Student: The target is a DUF4402 domain-containing protein: MTPYLRTICLLLWLAACGGSGGGGGGIDPRLTRLDIYEAQKLRVLGDPGAGVMGMDMTADDSVPTTGALSLAGFATLRIEIGTDPLVLFGDADLQIDFDTSAAQGAVTNVFGARAGADIADYGGVIDLQSTAVGQDMPLTYAGELSGAGQTLGFAGVMTGVLLGNPVSAFAGGDLEAQVDHDGTIRDGTVVIALEAVSP

The starting nanobody is: EVQLVESGGGLVQAGGFLRLSCELRGSFYFKPPVAWFRQAPGKEREFVAGMRRSTYYAEFVKGRFTISRDNAKSTVYLQMSSLKPEDTAIYFCARSDRSLDVEREENLDYWGRGTQVTVSS

Here is the predicted structure of the unmutated complex.
């Protein structure tokens, strides 16, 4: 199982990859959103461990020099807490302006749980930005999330790449994130996968 | 498919040096944590060196080995110097797709097949 698939499946192994064990007595709509995220993950990032390749990087000479692109998708956020990680998922968006070489976006509508715990919503926003748009596109992220009685501070720079020829997707990741978990710095993983949306 | 391909092993005399290479093949959009482990005959596999945000070394190799990374080539290196017969082992490259301590074998998600290093006296 590839790293990105493991991240998505681990949180919801019983709910997303092995069927829902949901605590609410009906189908939790957040589990339906995970199916959408998983399909998008497979389109953008693939599953290289299973022989499914993700999208090709945008060729350097194929990166637009004018215009704009709106992208939408999802983020996964993993925080290592002892032996049982906290794994979160959320909506993500990014607007890229090729004329100004700038990008802005956000991660919102975050939810997740530790293994065996009930799924909880996390309030707050993680802001995304870049001032260096190109084939390789570092993306600064910063924000605070709160839920399930805890507060999570995120700040860092992820590796980002434009995907598709012509450009039609984006992938970003920080596999060495440091997360402020109620005042304690914990190791974390941040991954986003986005696809172009029609205006 | 994700593959780690080690190379650069071989036979070397005590006091010599080798550079091991590990190519991280597959679709890698990000820079994963990496480590080198070794296994001598009849012994358990043990941590040698790792690289996350910083570099980490097992006490018995500190000062003799250097781990480094060339992200443009998707390659991790282990520069080995002042080699001793007790360094004889199969050396494995490994990576994690999680933000975990790479000194712990259970935290590594993908492993190479290993490359033999033999140090003669």
């Amino acid at each position: 199982m590839t790293p990105y698939l493991r991240t998505i499946c681990l949180l919801l192994w019983l709910a997303a990859c092995g069927g829902s064990g949901g605590g609410g007595g009906g189908i939790d709509p957040r589990l339906t959103r995970l199916d959408i995220y998983e399909a998008q993950k497979l389109r953008v990032l693939g599953d290289p461990g299973a022989g499914v390749m993700g999208m090709d990087m945008t060729a350097d000479d194929s990166v637009p020099t004018t215009g704009a692109l709106s992208l939408a998708g999802f983020a996964t956020l993993r925080i290592e807490i002892g032996t049982d990680p906290l794994v979160l998922f959320g909506d993500a968006d990014l607007q890229i302006d090729f004329d100004t070489s700038a990008a802005q976006g956000a991660v919102t509508n975050v939810f997740g749980a530790r293994a065996g715990a009930d799924i909880a919503d996390y309030g707050g926003v993680i802001d995304l930005q870049s001032t260096a748009v190109g084939q390789d596109m570092p993306l600064t992220y910063a924000g605070e999330l709160s839920g399930a009685g805890q507060t999570l501070g995120f700040a860092g720079v992820m590796t980002g790449v434009l995907l598709g020829n012509p450009v039609s997707a984006f992938a970003g990741g920080d596999l060495e994130a440091q997360v402020d978990h109620d005042g304690t710095i914990r190791d974390g993983t941040v991954v986003i996968a986005l696809e172009a949306v029609s205006p | 498919e994700v593959q780690l391909v080690e190379s650069g092993g071989g036979l070397v005399q005590a006091g010599g040096f080798l550079r091991l290479s590990c190519e991280l093949r597959g679709s890698f959009y990000f820079k994963p944590p990496v480590a080198w482990f070794r296994q001598a005959p009849g012994k358990e596999r043990e941590f040698v060196a790792g690289m996350r945000r910083s570099t980490y070394y097992a006490e018995f190799v500190k000062g003799r080995f250097t781990i480094s990374r060339d992200n443009a080539k998707s390659t991790v290196y282990l520069q080995m110097s002042s080699l001793k017969p007790e360094d004889t082992a199969i050396y494995f490259c490994a990576r994690s797709d999680r933000s975990l301590d790479v000194e712990r074998e259970e935290n590594l998600d993908y492993w190479g097949r290993g490359t033999q290093v033999t140090v003669s006296s």

Tutor: All structures and effects on binding here are computed, not measured, and reflect how a structure prediction model rates the interface.

Student: The first round changes the binder's tyrosine 29 to phenylalanine. This CDR1 tyrosine lies against target Leu45, Met57, Val161 and Leu163 and hydrogen-bonds to Met55's backbone. What happens?

Tutor: Predicted binding is about unchanged, so the starting design stays. The variant has no reliable pose, but the hydroxyl seems dispensable here.

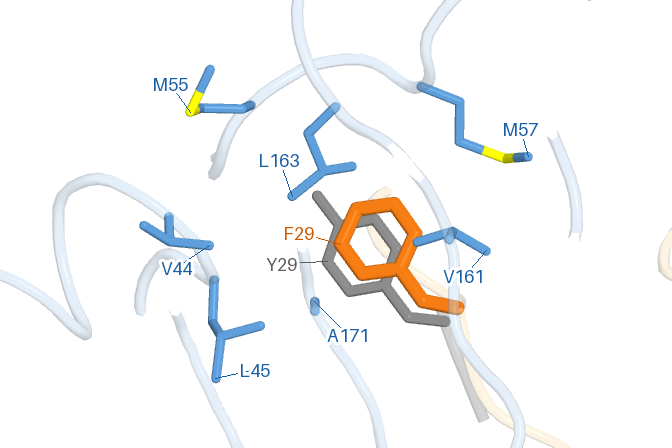
Tyrosine 29 to phenylalanine near target Leu45, Met55 and Val161, with the old side chain gray, the new orange and the target's residues blue. In every panel, a dashed line is a polar contact in that particular model; the description keeps to bonds found in a majority of the models.

Student: What about arginine 52 to valine with serine 99 to phenylalanine? The arginine touches target Glu176 and salt-bridges Asp187; the serine hydrogen-bonds to target Gly188 and Thr189.

Tutor: The pair is expected to hurt and is dropped. Its placement is uncertain. Hydrophobic side chains may suit this polar patch poorly, though neither can be singled out.

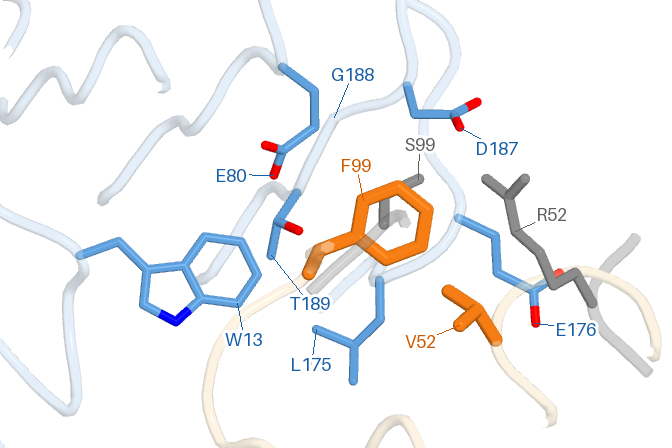
Arginine 52 to valine and serine 99 to phenylalanine near target Glu176, Asp187 and Thr189.

Student: And serine 27 to glutamate, leucine 100 to alanine and glutamate 103 to arginine? The serine grazes target Pro48 and Met53, the leucine touches target Glu80, and the glutamate has no stable partner.

Tutor: Superior by the score, this becomes the best design so far. Binder Glu27 meets target Met53 and hydrogen-bonds to Gly54's backbone, while the other two make no lasting contact. Binder Ser99 gains a backbone bond to target Leu175. These bonds may help, but the credit is collective.

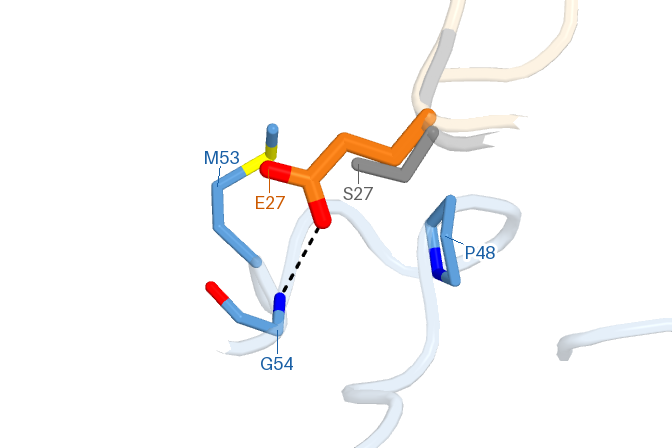
Serine 27 to glutamate beside target Pro48, Met53 and Gly54.

Student: How does phenylalanine 30 to tyrosine fare? The ring rests on target Thr159, Ala171, Gly172, Gly173, Leu175 and Val191.

Tutor: It is predicted to weaken binding greatly, and no dependable pose emerges. This mostly nonpolar surface probably cannot accommodate a hydroxyl.

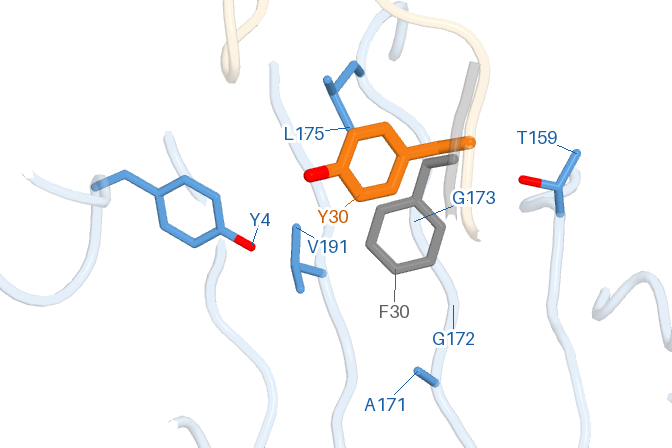
Phenylalanine 30 to tyrosine among target Ala171, Leu175 and Val191.

Student: Next come glutamate 27 to serine and arginine 52 to lysine. The glutamate contacts target Met53 and Gly54, near Asp56; the arginine pairs with target Asp187.

Tutor: Together they are expected to help, and both are kept. The restored serine makes only light contact, while the lysine retains the salt bridge and touches target Glu176. Less repulsion from target Asp56 or a better lysine fit could explain it.

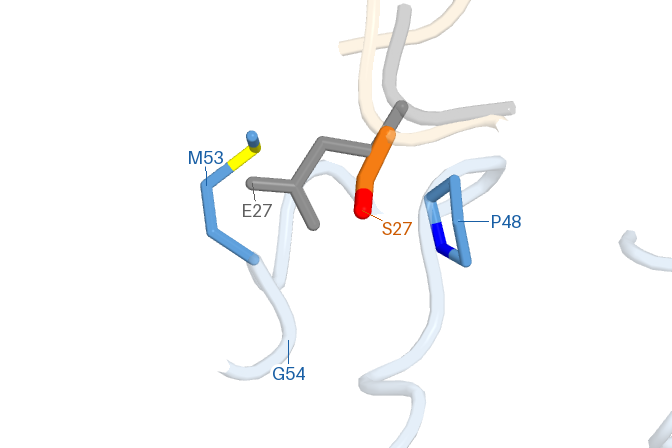
Glutamate 27 to serine beside target Pro48, Met53 and Gly54.

Student: In CDR3, binder Arg98 touches target Arg78 and lies near Arg6. What does arginine 98 to glutamate do?

Tutor: It is inferior by the score. The glutamate contacts target Pro3 and Arg6, but the binder loses hydrogen bonds to target Val44 and Leu175. Those losses may outweigh the better charge match.

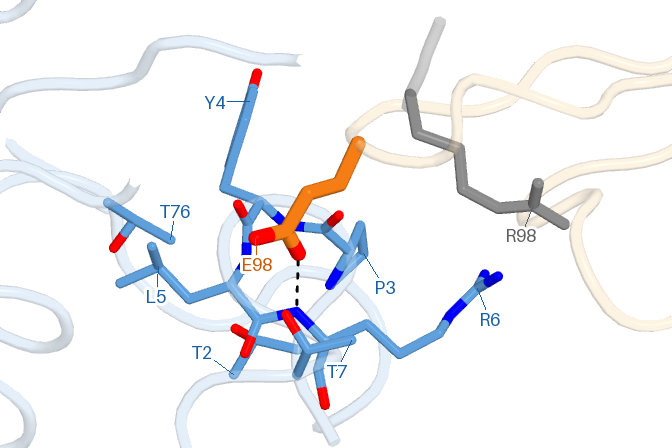
Arginine 98 to glutamate near target Pro3 and Arg6.

Student: And serine 99 to phenylalanine alone? The serine now contacts target Leu175, Glu176, Asp187, Gly188 and Thr189.

Tutor: Predicted binding weakens. The ring lies against target Leu175, Glu176 and Asp187, but the bond to Thr189 disappears, as does binder Lys52's salt bridge. Its bulk probably disturbs this polar network.

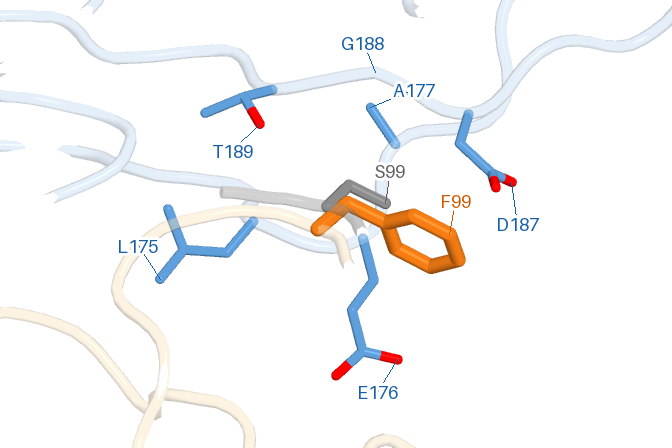
Serine 99 to phenylalanine among target Leu175, Glu176 and Asp187.

Student: What about arginine 53 to lysine? This CDR2 arginine hydrogen-bonds to target Glu176 and Gln178.

Tutor: That replacement is expected to hurt. Lysine keeps the bond from its own backbone to target Glu176 but loses the side-chain bonds, suggesting that arginine's branched tip matters beyond its charge.

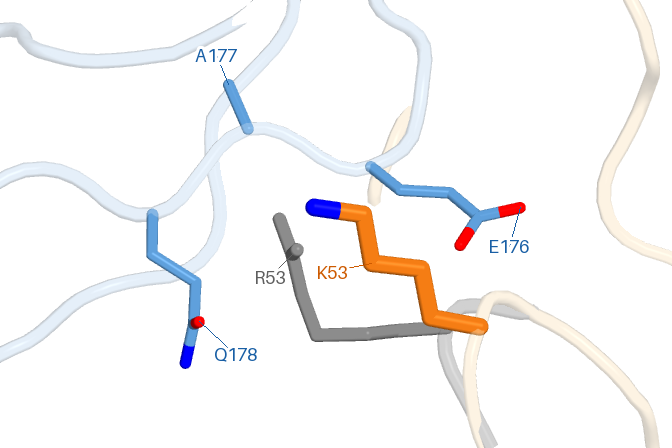
Arginine 53 to lysine beside target Glu176 and Gln178.

Student: Binder Asp109 forms a salt bridge with target Arg6. How does aspartate 109 to tryptophan compare?

Tutor: By the score, it is inferior to the best design so far. Tryptophan finds no stable partner, and contacts with target Val44 and Gly49 vanish along with the bridge, which together may explain the decline.

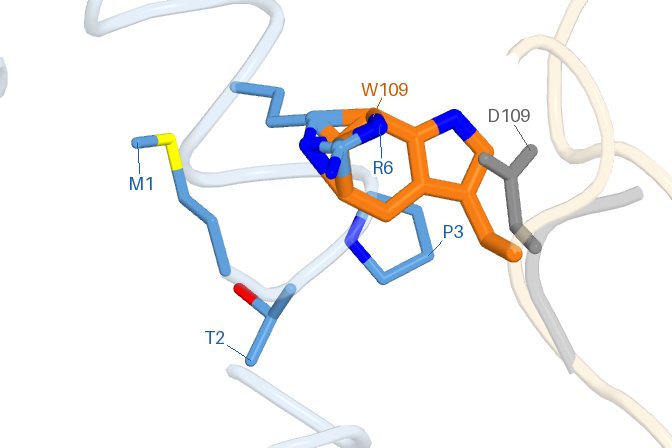
Aspartate 109 to tryptophan near target Pro3 and Arg6.

Student: Another round combines tyrosine 29 to leucine, proline 33 to asparagine and aspartate 109 to glutamate. The originals touch the target's Leu45 patch, Leu175 and Arg6, respectively.

Tutor: The combination is predicted to weaken binding sharply, with no trustworthy placement. Losing the aromatic ring or proline's rigidity could be responsible, but the three effects cannot be separated.

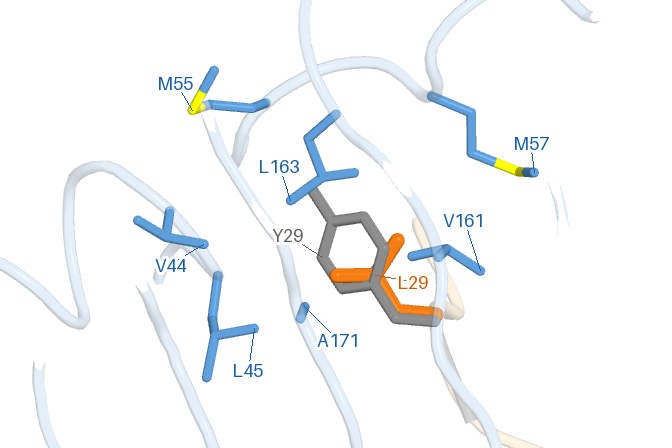
Tyrosine 29 to leucine among target Leu45, Met57 and Leu163.

Student: And tyrosine 56 to lysine with alanine 100 to serine? The tyrosine has no regular contact, and the alanine just brushes target Asp187.

Tutor: These are expected to hurt. Neither new residue engages the target, and contacts with its Val44 and Gly49 are lost elsewhere. The local contacts leave this unexplained.

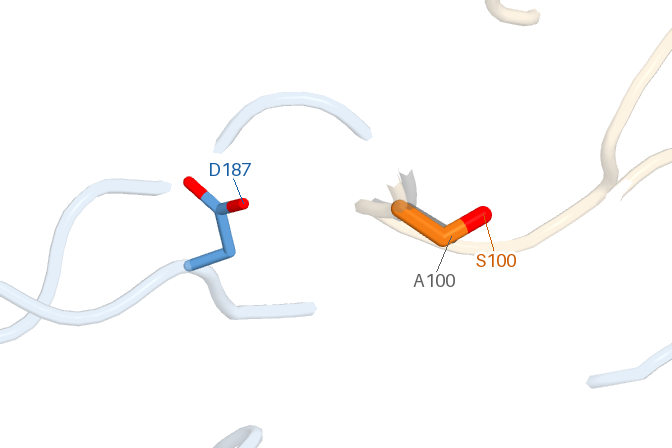
Alanine 100 to serine near target Asp187.

Student: What of arginine 53 to tyrosine, where the arginine bonds to target Glu176 and Gln178?

Tutor: It is far inferior by the score, and its pose is unresolved. A rigid ring probably cannot reproduce arginine's reach and hydrogen bonds.

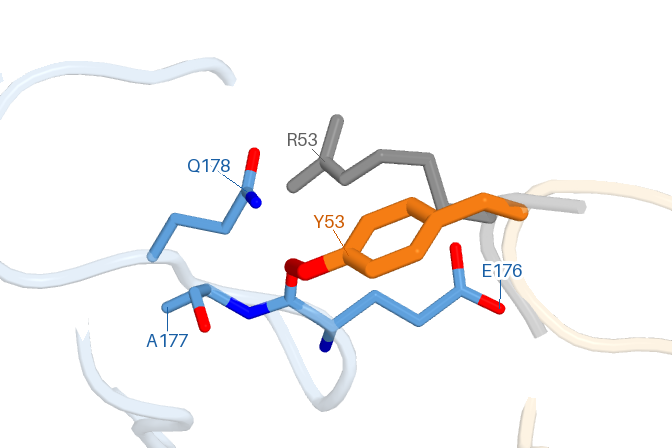
Arginine 53 to tyrosine beside target Glu176 and Gln178.

Student: How about arginine 98 to serine, at the position near target Arg6 and Arg78?

Tutor: This is predicted to strengthen binding greatly and is carried forward. Serine still touches target Arg78, and binder Ser99 gains hydrogen bonds to target Glu80 and Thr189 while losing its bond to Leu175. Since glutamate is inferior here, removing positive charge seems insufficient; a small side chain may also let the loop settle.

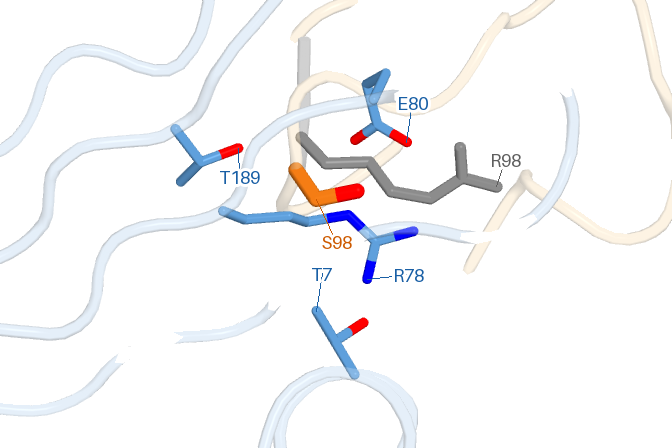
Arginine 98 to serine near target Arg78, Glu80 and Thr189.

Student: Next are proline 33 to glycine, arginine 53 to leucine and serine 98 to glutamate. On the target, the proline touches Leu175, the arginine Glu176 and Gln178, and the serine Arg78.

Tutor: The set is expected to hurt badly, and no convincing pose results. Glycine may loosen CDR1, and the other two echo earlier setbacks, but individual blame is uncertain.

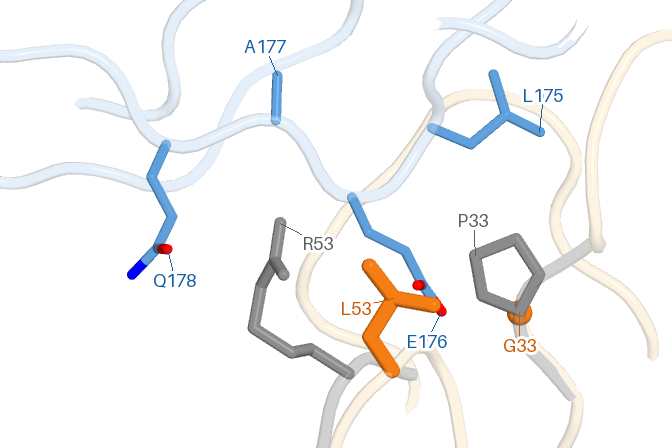
Arginine 53 to leucine and proline 33 to glycine, overlaid on the earlier design's pose near target Leu175, Glu176 and Gln178.

Student: Binder Tyr110 touches target Pro3 and hydrogen-bonds to Gly49's backbone. What does tyrosine 110 to glutamine do?

Tutor: It is about level by the score, so tyrosine stays. Glutamine holds no contact and binder Asp109 loses its salt bridge, but binder Tyr29 regains target Met57, perhaps compensating.

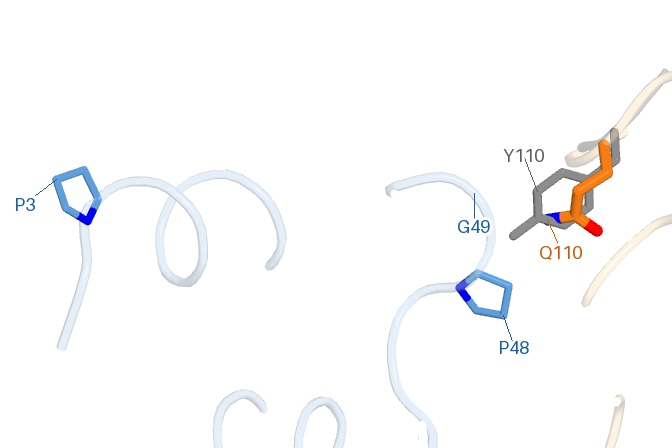
Tyrosine 110 to glutamine near target Pro3, Pro48 and Gly49.

Student: And serine 99 to glutamine? The serine now hydrogen-bonds to target Glu80, Gly188 and Thr189.

Tutor: Much weaker binding is predicted, without a reliable pose. As with phenylalanine, the side chain is probably too large, even though it is polar.

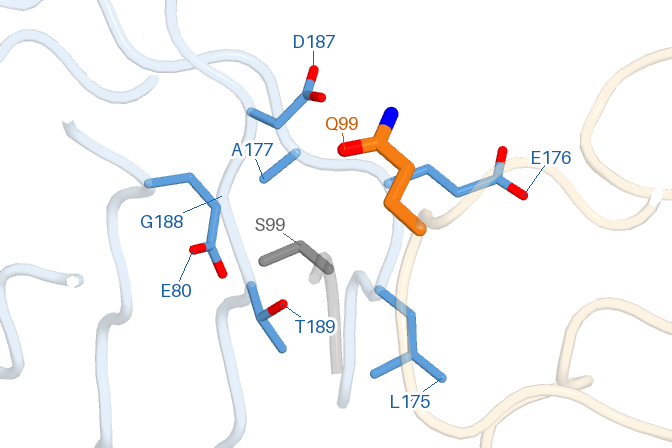
Serine 99 to glutamine among target Glu80, Gly188 and Thr189.

Student: What about tyrosine 110 to isoleucine, replacing the ring against target Pro3 and Gly49?

Tutor: It is expected to help and is kept. Isoleucine nestles against target Pro48 and Gly49, where a compact hydrophobic group may fit better. Binder Tyr29 regains target Met57, and target Arg6 trades its salt bridge for a bond to binder Glu106's backbone.

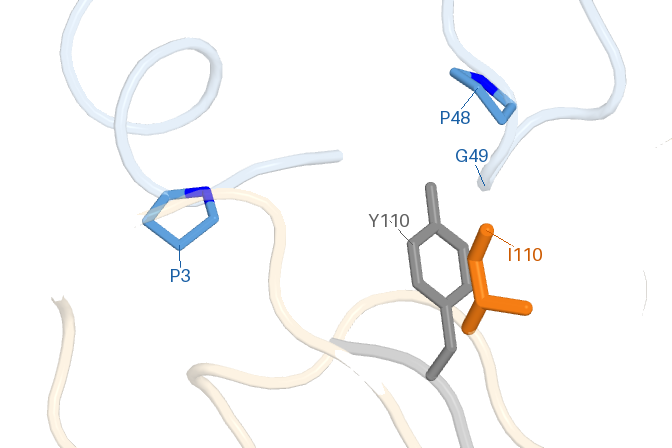
Tyrosine 110 to isoleucine near target Pro3, Pro48 and Gly49.

Student: Which design is best overall?

Tutor: The one carrying Lys52, Ser98, Ala100, Arg103 and Ile110, far superior to the start by the score: EVQLVESGGGLVQAGGFLRLSCELRGSFYFKPPVAWFRQAPGKEREFVAGMKRSTYYAEFVKGRFTISRDNAKSTVYLQMSSLKPEDTAIYFCARSDSSADVRREENLDIWGRGTQVTVSS

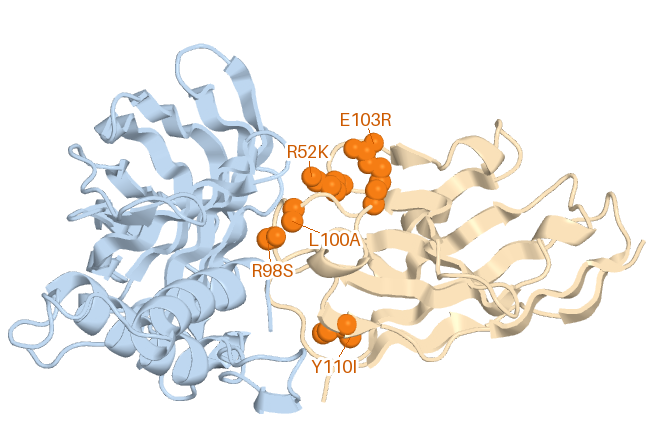
The final complex, with the target pale blue, the binder pale orange and side chains that differ from the start as orange spheres.

Student: What does this target want from a binder?

Tutor: The predictions favor two CDR1 rings on the target's nonpolar surface: tyrosine or phenylalanine at binder position 29, and phenylalanine at 30. In CDR2, they favor a positive residue at 52 facing target Asp187, and arginine at 53 against target Glu176 and Gln178. In CDR3, they favor a small neutral residue at 98 beside target Arg78, serine at 99 bonding to target Glu80, Gly188 and Thr189, and isoleucine at 110 against target Pro48 and Gly49.

They disfavor a hydroxyl on the binder's ring at 30, lysine or tyrosine at 53, long charged side chains at 98, bulk at 99, and tryptophan at 109, although that position's salt bridge appears dispensable.